# Tuning a minibinder against a halobacterial output domain

The target is a halobacterial output domain-containing protein from Haloferacales.

Target sequence: MAEPYLSHPVRRLRTDPTPDDSVSLVVELDSLSPASLESHADDCDGTVERELGFDAHLVTLPELQVDTFCEVDGVVRIETADTIGITPPPE

Starting binder sequence: SKVEEILRKLLRRLRRRGIRLSSRTQSKIRYLLRHIVRTIEGGKVELSDVKYMAAAFLRKYIELPPEVQAIIIYLIDQIVREVFLQ

Structure prediction before any mutation:
């Protein structure tokens, strides 16, 4: 059973969520279908906001549901959206 | 076209940093840029999504060191904003 790679902020949210907050995640699928992702997100009180292409999807859900959401098969990677593209120093 | 303008600017800025991409990698990046431009123009994604799209594509389809990928993601995000917000 292959588990997804979880970024460090995602792992932190699994154990220390803020009850009134939502978070946006970028989810990269392997064998899980987009329709199944939509159902899984919905079951976690979340929404698949947009398809980004390249098997990547933008999902928003309550922080309290992140731990349950991460218990999923067929996903390669889950990251918090706000940590993607940490930039090198500009030239 | 917007795609070729973005690619030309990207390659120029990479060359200033001493980074040269193979023709094969340039073709893959052109494909990414075509997808980005099409989906922005079609209203399917927002400018804030560009870095997510680039990160997902580069990780999956491009064999480059992580530090080089980070530079490319940053530059694509910057250049796409310049082209669409001018």
């Amino acid at each position: 059973m292959a588990e997804p790679y979880l970024s460090h902020p995602v792992r932190r949210l699994r154990t220390d969520p803020t009850p009134d907050d939502s978070v946006s995640l970028v989810v990269e699928l392997d064998s899980l279908s987009p329709a199944s992702l939509e159902s899984h997100a919905d079951d976690c009180d979340g929404t698949v906001e947009r398809e980004l292409g390249f098997d990547a999807h933008l999902v928003t859900l309550p922080e309290l549901q992140v731990d349950t959401f991460c218990e999923v098969d067929g996903v390669v990677r889950i990251e918090t959206a706000d940590t993607i593209g940490i930039t090198p120093p500009p030239e | 076209s917007k795609v070729e303008e973005i690619l030309r600017k990207l390659l120029r800025r990479l060359r200033r940093r001493g980074i040269r991409l193979s023709s094969r990698t340039q073709s893959k990046i052109r494909y990414l840029l075509r997808h980005i431009v099409r989906t922005i123009e079609g209203g399917k994604v927002e400018l804030s999504d560009v870095k997510y799209m680039a990160a997902a594509f580069l990780r999956k389809y491009i064999e480059l060191p992580p530090e080089v990928q980070a530079i490319i993601i940053y530059l694509i995000d910057q250049i796409v904003r310049e082209v669409f917000l001018q």

All structures and outcomes here come from a structural model, so they are plausible predictions rather than measurements.

## 1. L32→M and F57→L

Q: The binder's L32, in helix 2, and F57, in helix 3, both rest against target F54. What happens with L32→M and F57→L?

A: The mutant is far inferior by the score, and the starting sequence remains the working design. The model cannot place the mutant reliably. The fit around target F54 may depend on side-chain shape, though either substitution could be responsible.

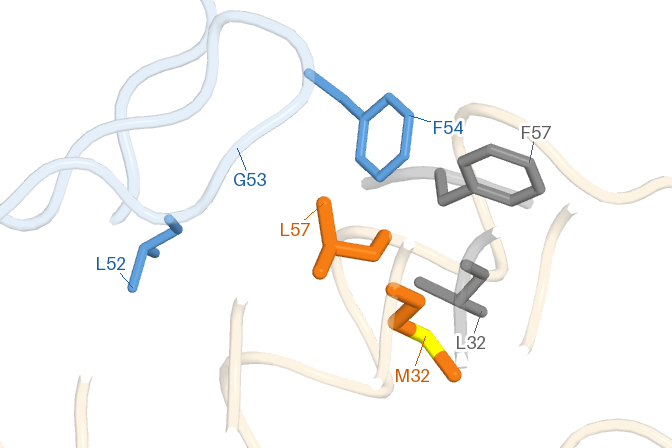
F57→L and L32→M near target L52, G53 and F54, with old side chains gray, new ones orange and target residues blue. Dashes in these pictures mark polar contacts in a single prediction; the text counts only contacts that most of the models share.

## 2. R16→H and Y74→L

Q: Binder R16, in helix 1, has no lasting target contact, while Y74, in helix 4, lies against target T87 and P88. What do R16→H and Y74→L do?

A: The score is essentially unchanged, and the working design stays. Neither new residue holds a contact, and binder I71 loses target P88. These helix 4 contacts seem to contribute little at this stage.

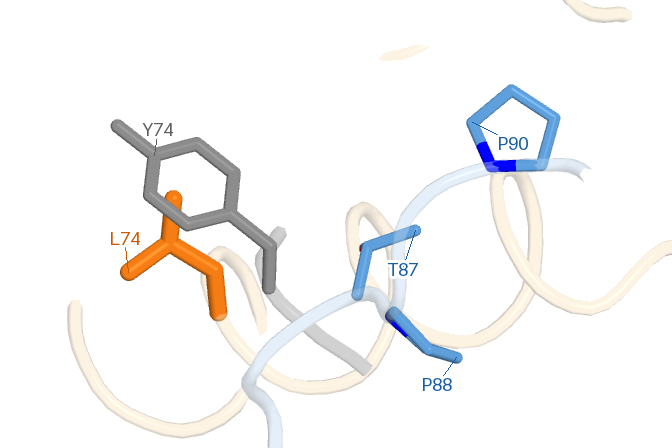
Y74→L with target T87, P88 and P90.

## 3. I71→A and D77→N

Q: In binder helix 4, I71 touches target P88 and D77 has no regular partner on the target. How do I71→A and D77→N fare?

A: Predicted to bind much more tightly, this mutant becomes the working design. A71 meets target P89, as do binder Y74 and R17, and R17 also hydrogen-bonds to the backbone of target P90. N77 stays unengaged. The smaller alanine may let the target's proline-rich tail settle closer, but its effect cannot be separated from the lost charge at 77.

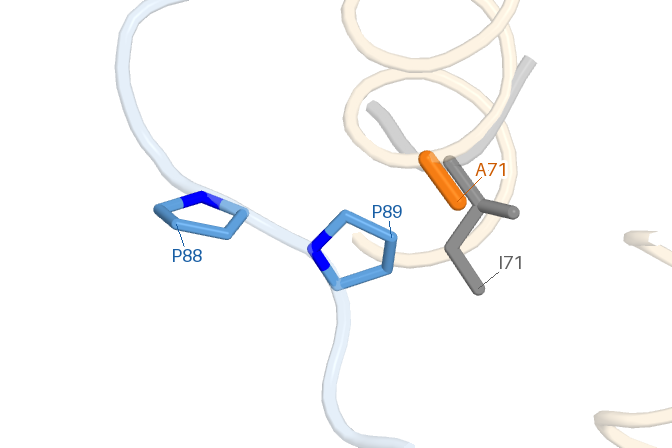
I71→A beside target P88 and P89.

## 4. H35→R and R59→E

Q: Binder H35, in helix 2, touches target F54 and hydrogen-bonds to the backbone of target L52. Binder R59, in helix 3, forms salt bridges with target E28 and E79 while lying against the like-charged target R77. What comes of H35→R and R59→E?

A: Predicted binding is much weaker, with no dependable arrangement of the complex. Glutamate at 59 would face two acidic residues, so repulsion is plausible, and arginine may also fit poorly at 35.

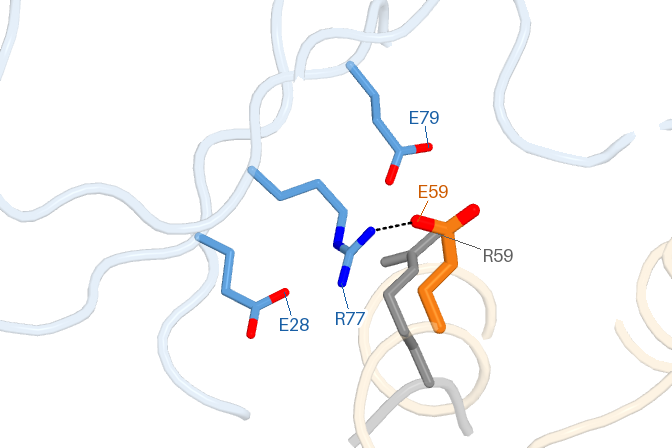
R59→E among target E28, R77 and E79.

## 5. H35→E and V45→E

Q: Binder H35 engages target L52 and F54, while V45, in a binder loop, only grazes target R50 and E51. What about H35→E and V45→E?

A: The pair is inferior by the score. E35 keeps target F54 but lacks the hydrogen bond, and E45 remains peripheral. Despite some new packing from helix 3, binder E46 loses target R50 and binder Y52 loses target L58. The added negative charges may disturb these neighboring interactions.

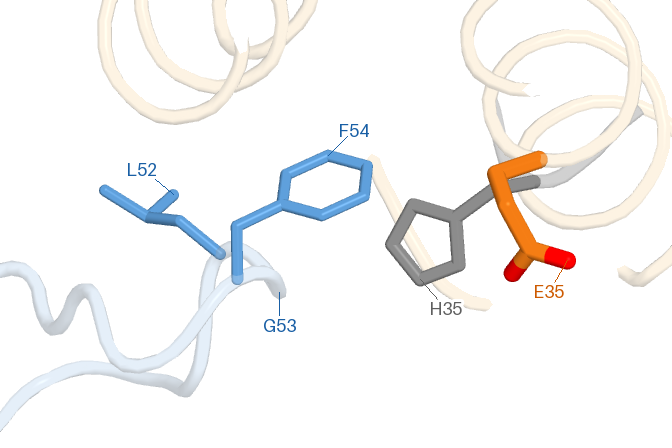
H35→E with target L52, G53 and F54.

## 6. R17→E and K60→R

Q: Binder R17, in helix 1, holds the target's tail at P89 and P90 and forms a salt bridge with its E91. Binder K60, in helix 3, pairs with target E28 and D55. What follows from R17→E and K60→R?

A: The mutant is expected to bind far more weakly. E17 lets go of the tail, and binder L75 also loses target P89. R60 keeps target D55 and hydrogen-bonds to the backbone of target L29, but neither it nor R59 now pairs with target E28. Charge reversal beside target E91 is a likely contributor.

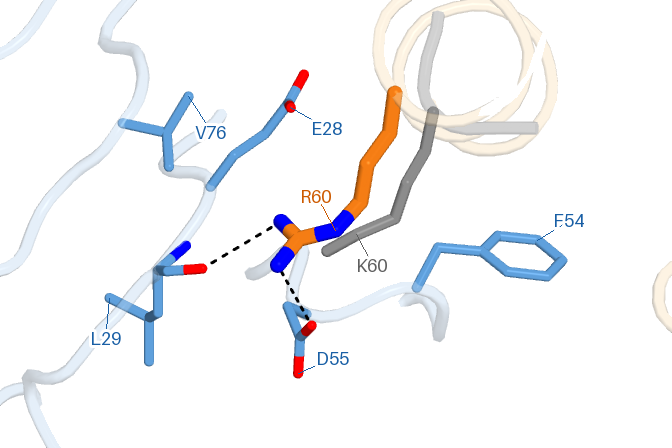
K60→R near target E28, L29 and D55.

## 7. E46→N and F57→G

Q: The binder's loop residue E46 forms a salt bridge with target R50, and its F57 leans on target F54. How does the design respond to E46→N and F57→G?

A: By the score, the result is inferior. Both new residues merely brush their partners, and binder H35 loses its hydrogen bond. Binder A56 and K60 now reach target F54, apparently without making up for the missing charge and ring.

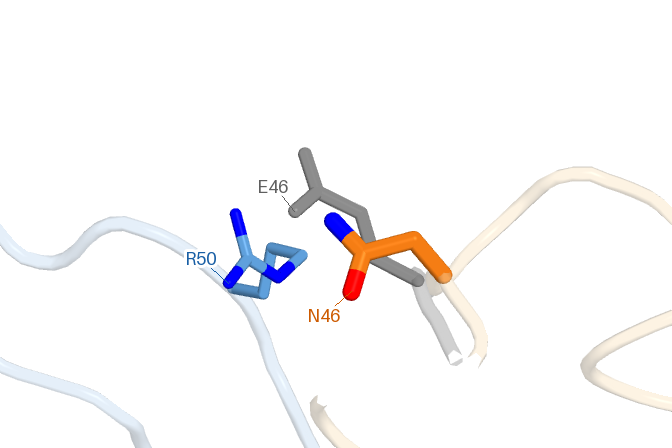
E46→N beside target R50.

## 8. E46→D and Y74→I

Q: Binder E46 pairs with target R50, and binder Y74 spans target T87, P88 and P89. What is the effect of E46→D and Y74→I?

A: Much weaker binding is predicted. D46 makes no lasting contact, I74 only skims target G85, and binder R17 loses its hold on the tail. Aspartate may be too short for the salt bridge. The tyrosine, dispensable in mutant 2, may matter more now that the tail sits differently.

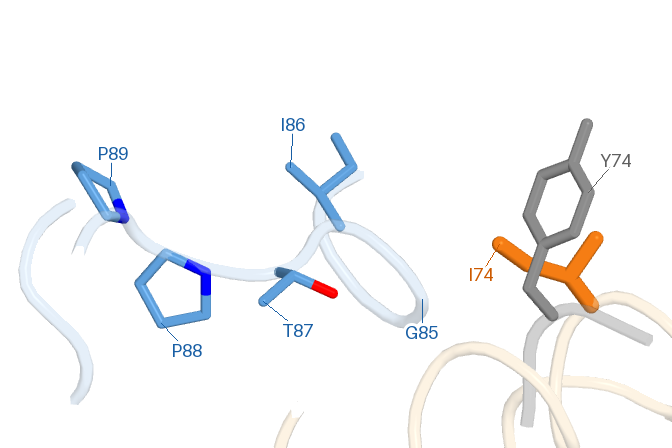
Y74→I along target G85 through P89.

## 9. R17→I and D49→Q

Q: Binder R17 grips the target's tail, while D49, in helix 3, touches target L52 and forms a salt bridge with target R50. Where do R17→I and D49→Q lead?

A: They give a design far inferior by the score. I17 retains only the packing against target P89. Q49 hydrogen-bonds to target R50 and touches target L58. The backbone of binder K44 also bonds to R50, but binder E46 loses its salt bridge and H35 its hydrogen bond. Neutral contacts seem to be poor replacements for these charge pairs.

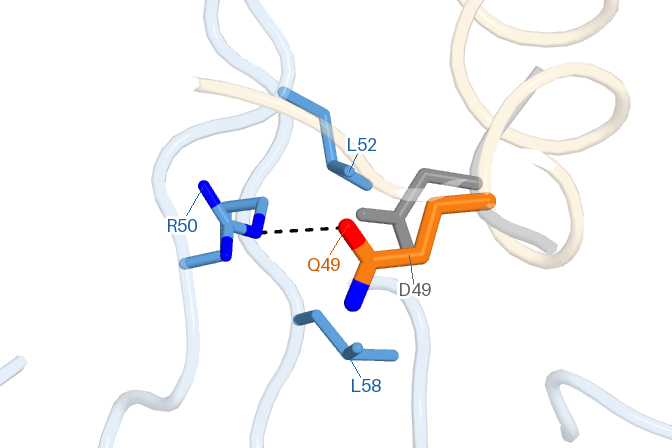
D49→Q with target R50, L52 and L58.

## 10. E46→K and M53→E

Q: Binder E46 pairs with target R50, and binder M53, in helix 3, sits against target L52. What do E46→K and M53→E bring?

A: This mutant is predicted to bind much more weakly, and its placement is uncertain. Lysine would bring a positive charge toward an arginine, and glutamate would put a charge against a hydrophobic leucine. Either could be costly.

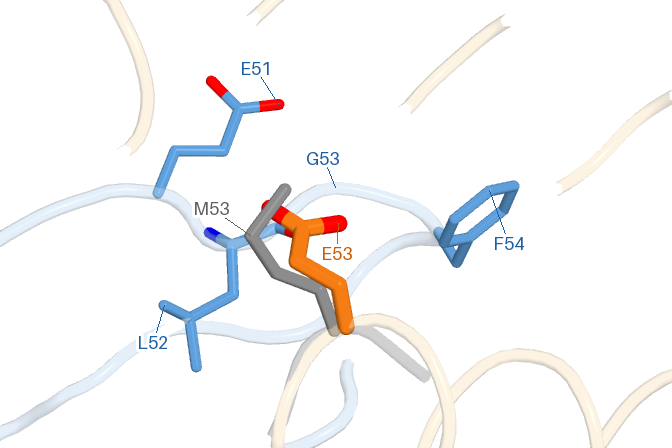
M53→E near target E51 through F54.

## 11. D49→E and Y74→V

Q: Binder D49 contacts target R50 and L52, and binder Y74 lines the target's tail. How do D49→E and Y74→V compare?

A: They are far inferior by the score, and no trustworthy complex emerges. Glutamate keeps the charge but may be too long, while valine offers less surface than tyrosine and suits helices poorly. The two effects remain entangled.

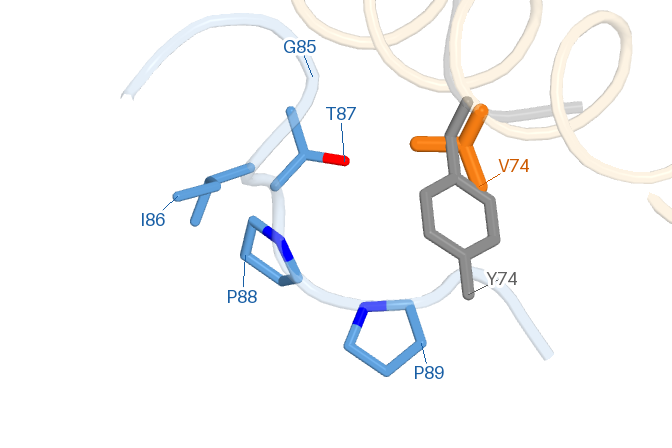
Y74→V along target G85 through P89.

## 12. V45→W and D49→Y

Q: Binder V45 lies at the fringe of target R50 and E51, and binder D49 pairs with that arginine. What happens with V45→W and D49→Y?

A: Computed binding is far weaker, and the model settles on no clear binding mode. Tyrosine cannot supply the salt bridge, and two large rings may crowd the site.

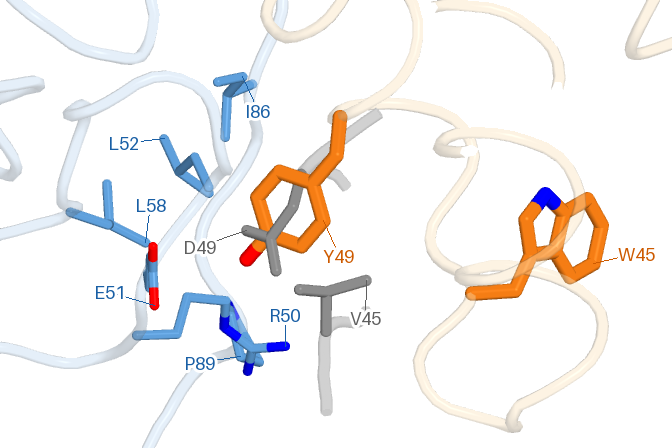
D49→Y and V45→W with target residues including R50, E51 and L52.

## 13. Y52→F and M53→F

Q: In binder helix 3, Y52 nestles among target V26, L52, L58, A81 and I84, and neighboring M53 also touches target L52. What results from Y52→F and M53→F?

A: The score marks the mutant as far inferior. Without a reliable complex, contacts cannot explain why. The tyrosine hydroxyl may matter, or a rigid ring may not fit where flexible methionine does.

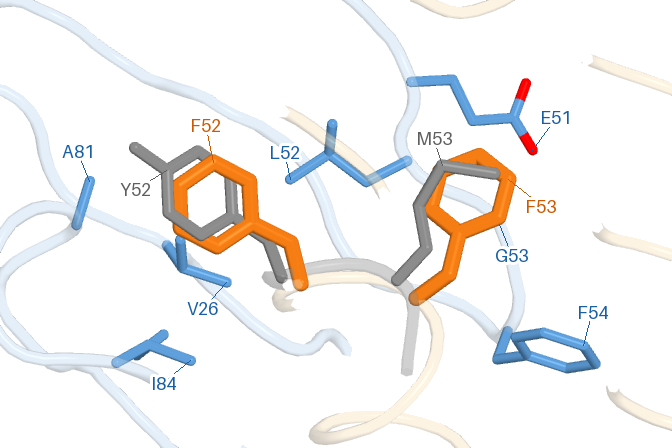
Y52→F and M53→F near target V26, L52, F54, A81 and I84.

## 14. K51→F and Y52→H

Q: Binder K51, in helix 3, touches target I84, part of the hydrophobic patch under binder Y52. How do K51→F and Y52→H perform?

A: The mutant is predicted to bind more weakly. F51 meets target T83 and I86. H52 keeps target V26 and A81 and hydrogen-bonds to target E79 and the A81 backbone, but misses target L52, L58 and I84. The new polar bonds probably do not repay the reduced hydrophobic coverage.

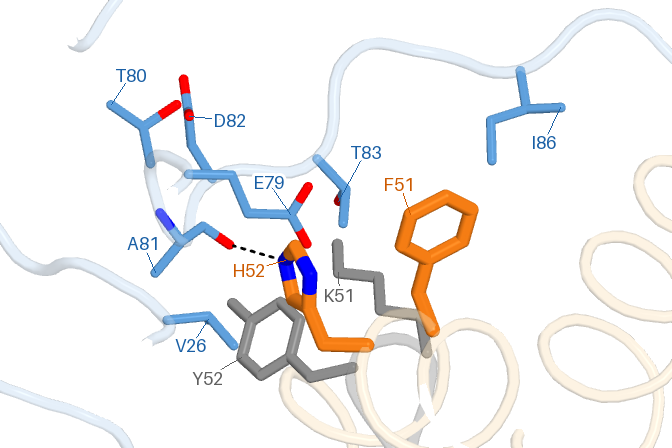
Y52→H and K51→F with target V26, E79, A81, T83 and I86.

## 15. K51→M and F57→M

Q: Binder K51 and F57 rest on target I84 and F54, respectively. What if the substitutions are K51→M and F57→M?

A: The result is far inferior by the score, with no well-defined position on the target. Methionine may be a poor stand-in for a ring beside target F54, although losing the lysine could also contribute.

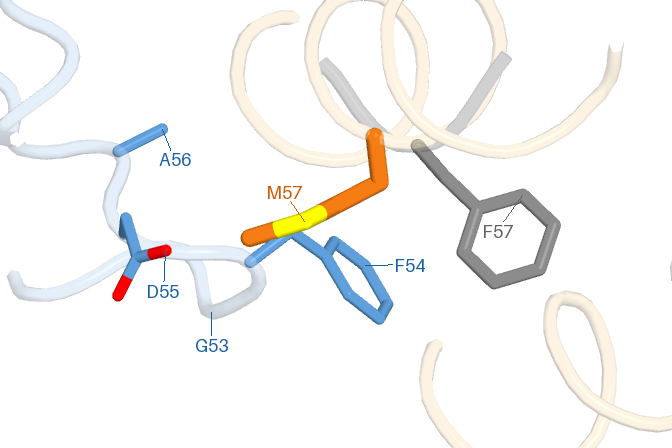
F57→M, laid onto the working design's pose, near target G53 through A56.

## 16. F57→V and A71→S

Q: Binder F57 meets target F54, and binder A71 meets target P89. What do F57→V and A71→S change?

A: Binding is expected to be much weaker, and the modelled complex is unreliable. Serine adds polarity beside a proline, and valine removes a ring. Every mutant replacing F57 has lost ground, which suggests phenylalanine suits the site, though each carries a second substitution.

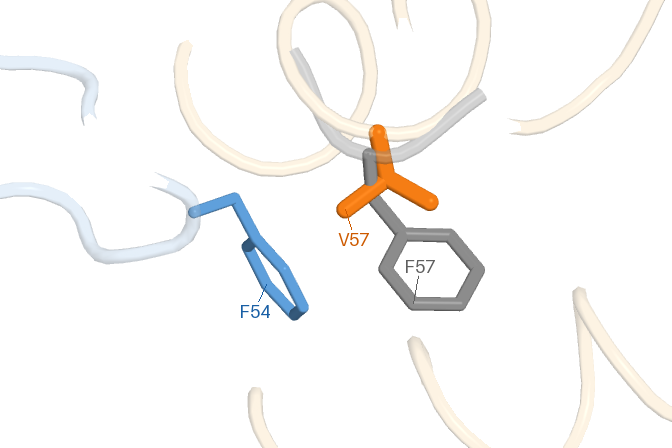
F57→V beside target F54.

## 17. K44→Q and E46→D

Q: In the binder's loop, K44 grazes target R50, while E46 forms a salt bridge with it. How do K44→Q and E46→D turn out?

A: The mutant is inferior by the score. Q44 remains marginal, D46 loses the arginine, and binder R59 loses target E28. As in mutant 8, aspartate appears to lack the necessary reach.

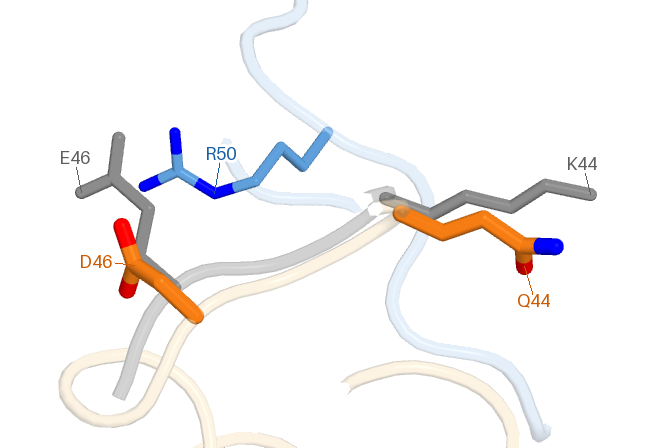
E46→D and K44→Q beside target R50.

## 18. H35→F and A70→N

Q: Binder H35 touches target F54 and bonds to the backbone of target L52, while binder A70, in helix 4, has no persistent target contact. What comes of H35→F and A70→N?

A: The mutant is predicted to bind more tightly and becomes the working design. F35 gives up the hydrogen bond and lies against target G53 and F54, while N70 hydrogen-bonds to the backbone of target T87. Binder Y61 and L75 lose target F54 and P89, respectively. The gain could reflect hydrophobic packing, the added bond to the tail, or both.

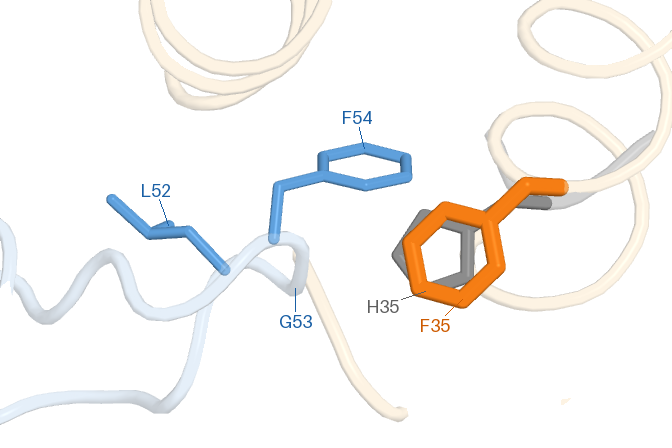
H35→F with target L52, G53 and F54.

## What this target wants

The best design overall is mutant 18, which carries H35→F, A70→N, I71→A and D77→N. It is far superior to the start by the score, and its interface is predicted with confidence.

Final binder sequence: SKVEEILRKLLRRLRRRGIRLSSRTQSKIRYLLRFIVRTIEGGKVELSDVKYMAAAFLRKYIELPPEVQNAIIYLINQIVREVFLQ

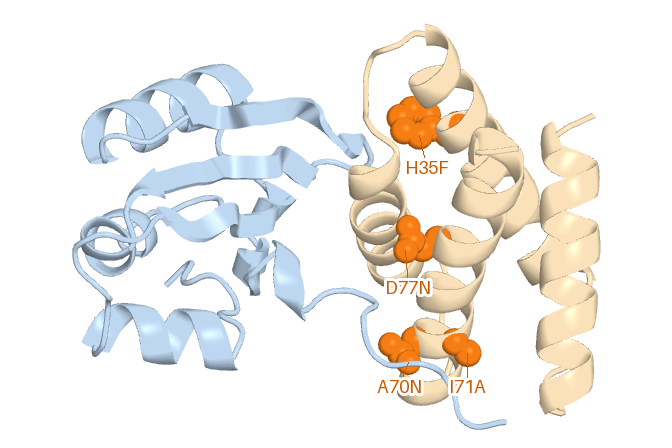
The final complex, with the target pale blue, the binder pale orange and side chains that differ from the start as orange spheres.

Because substitutions come in pairs, the preferences of single positions are inferred. The predictions favor a hydrophobic center: binder L32, F35 and F57 around target F54, binder M53 against target L52, and binder Y52 across target V26, L52, L58, A81 and I84.

Around that center, they favor complementary charges with suitable reach. Binder E46 and D49 pair with target R50, binder R59 with target E79, and binder K60 with target E28 and D55. Along the target's tail, the favored binder has arginine at 17 to reach target E91, asparagine at 70 to bond with the backbone, a small alanine at 71 and a broad tyrosine at 74.

The predictions argue against reversing the binder's charges at 17, 46 or 59, shortening E46, replacing D49 or F57, and putting a charged side chain at 35 or 53. Even conservative substitutions in helix 3 deserve caution, and a new hydrogen bond is unlikely to be worth the loss of a salt bridge or broad hydrophobic coverage.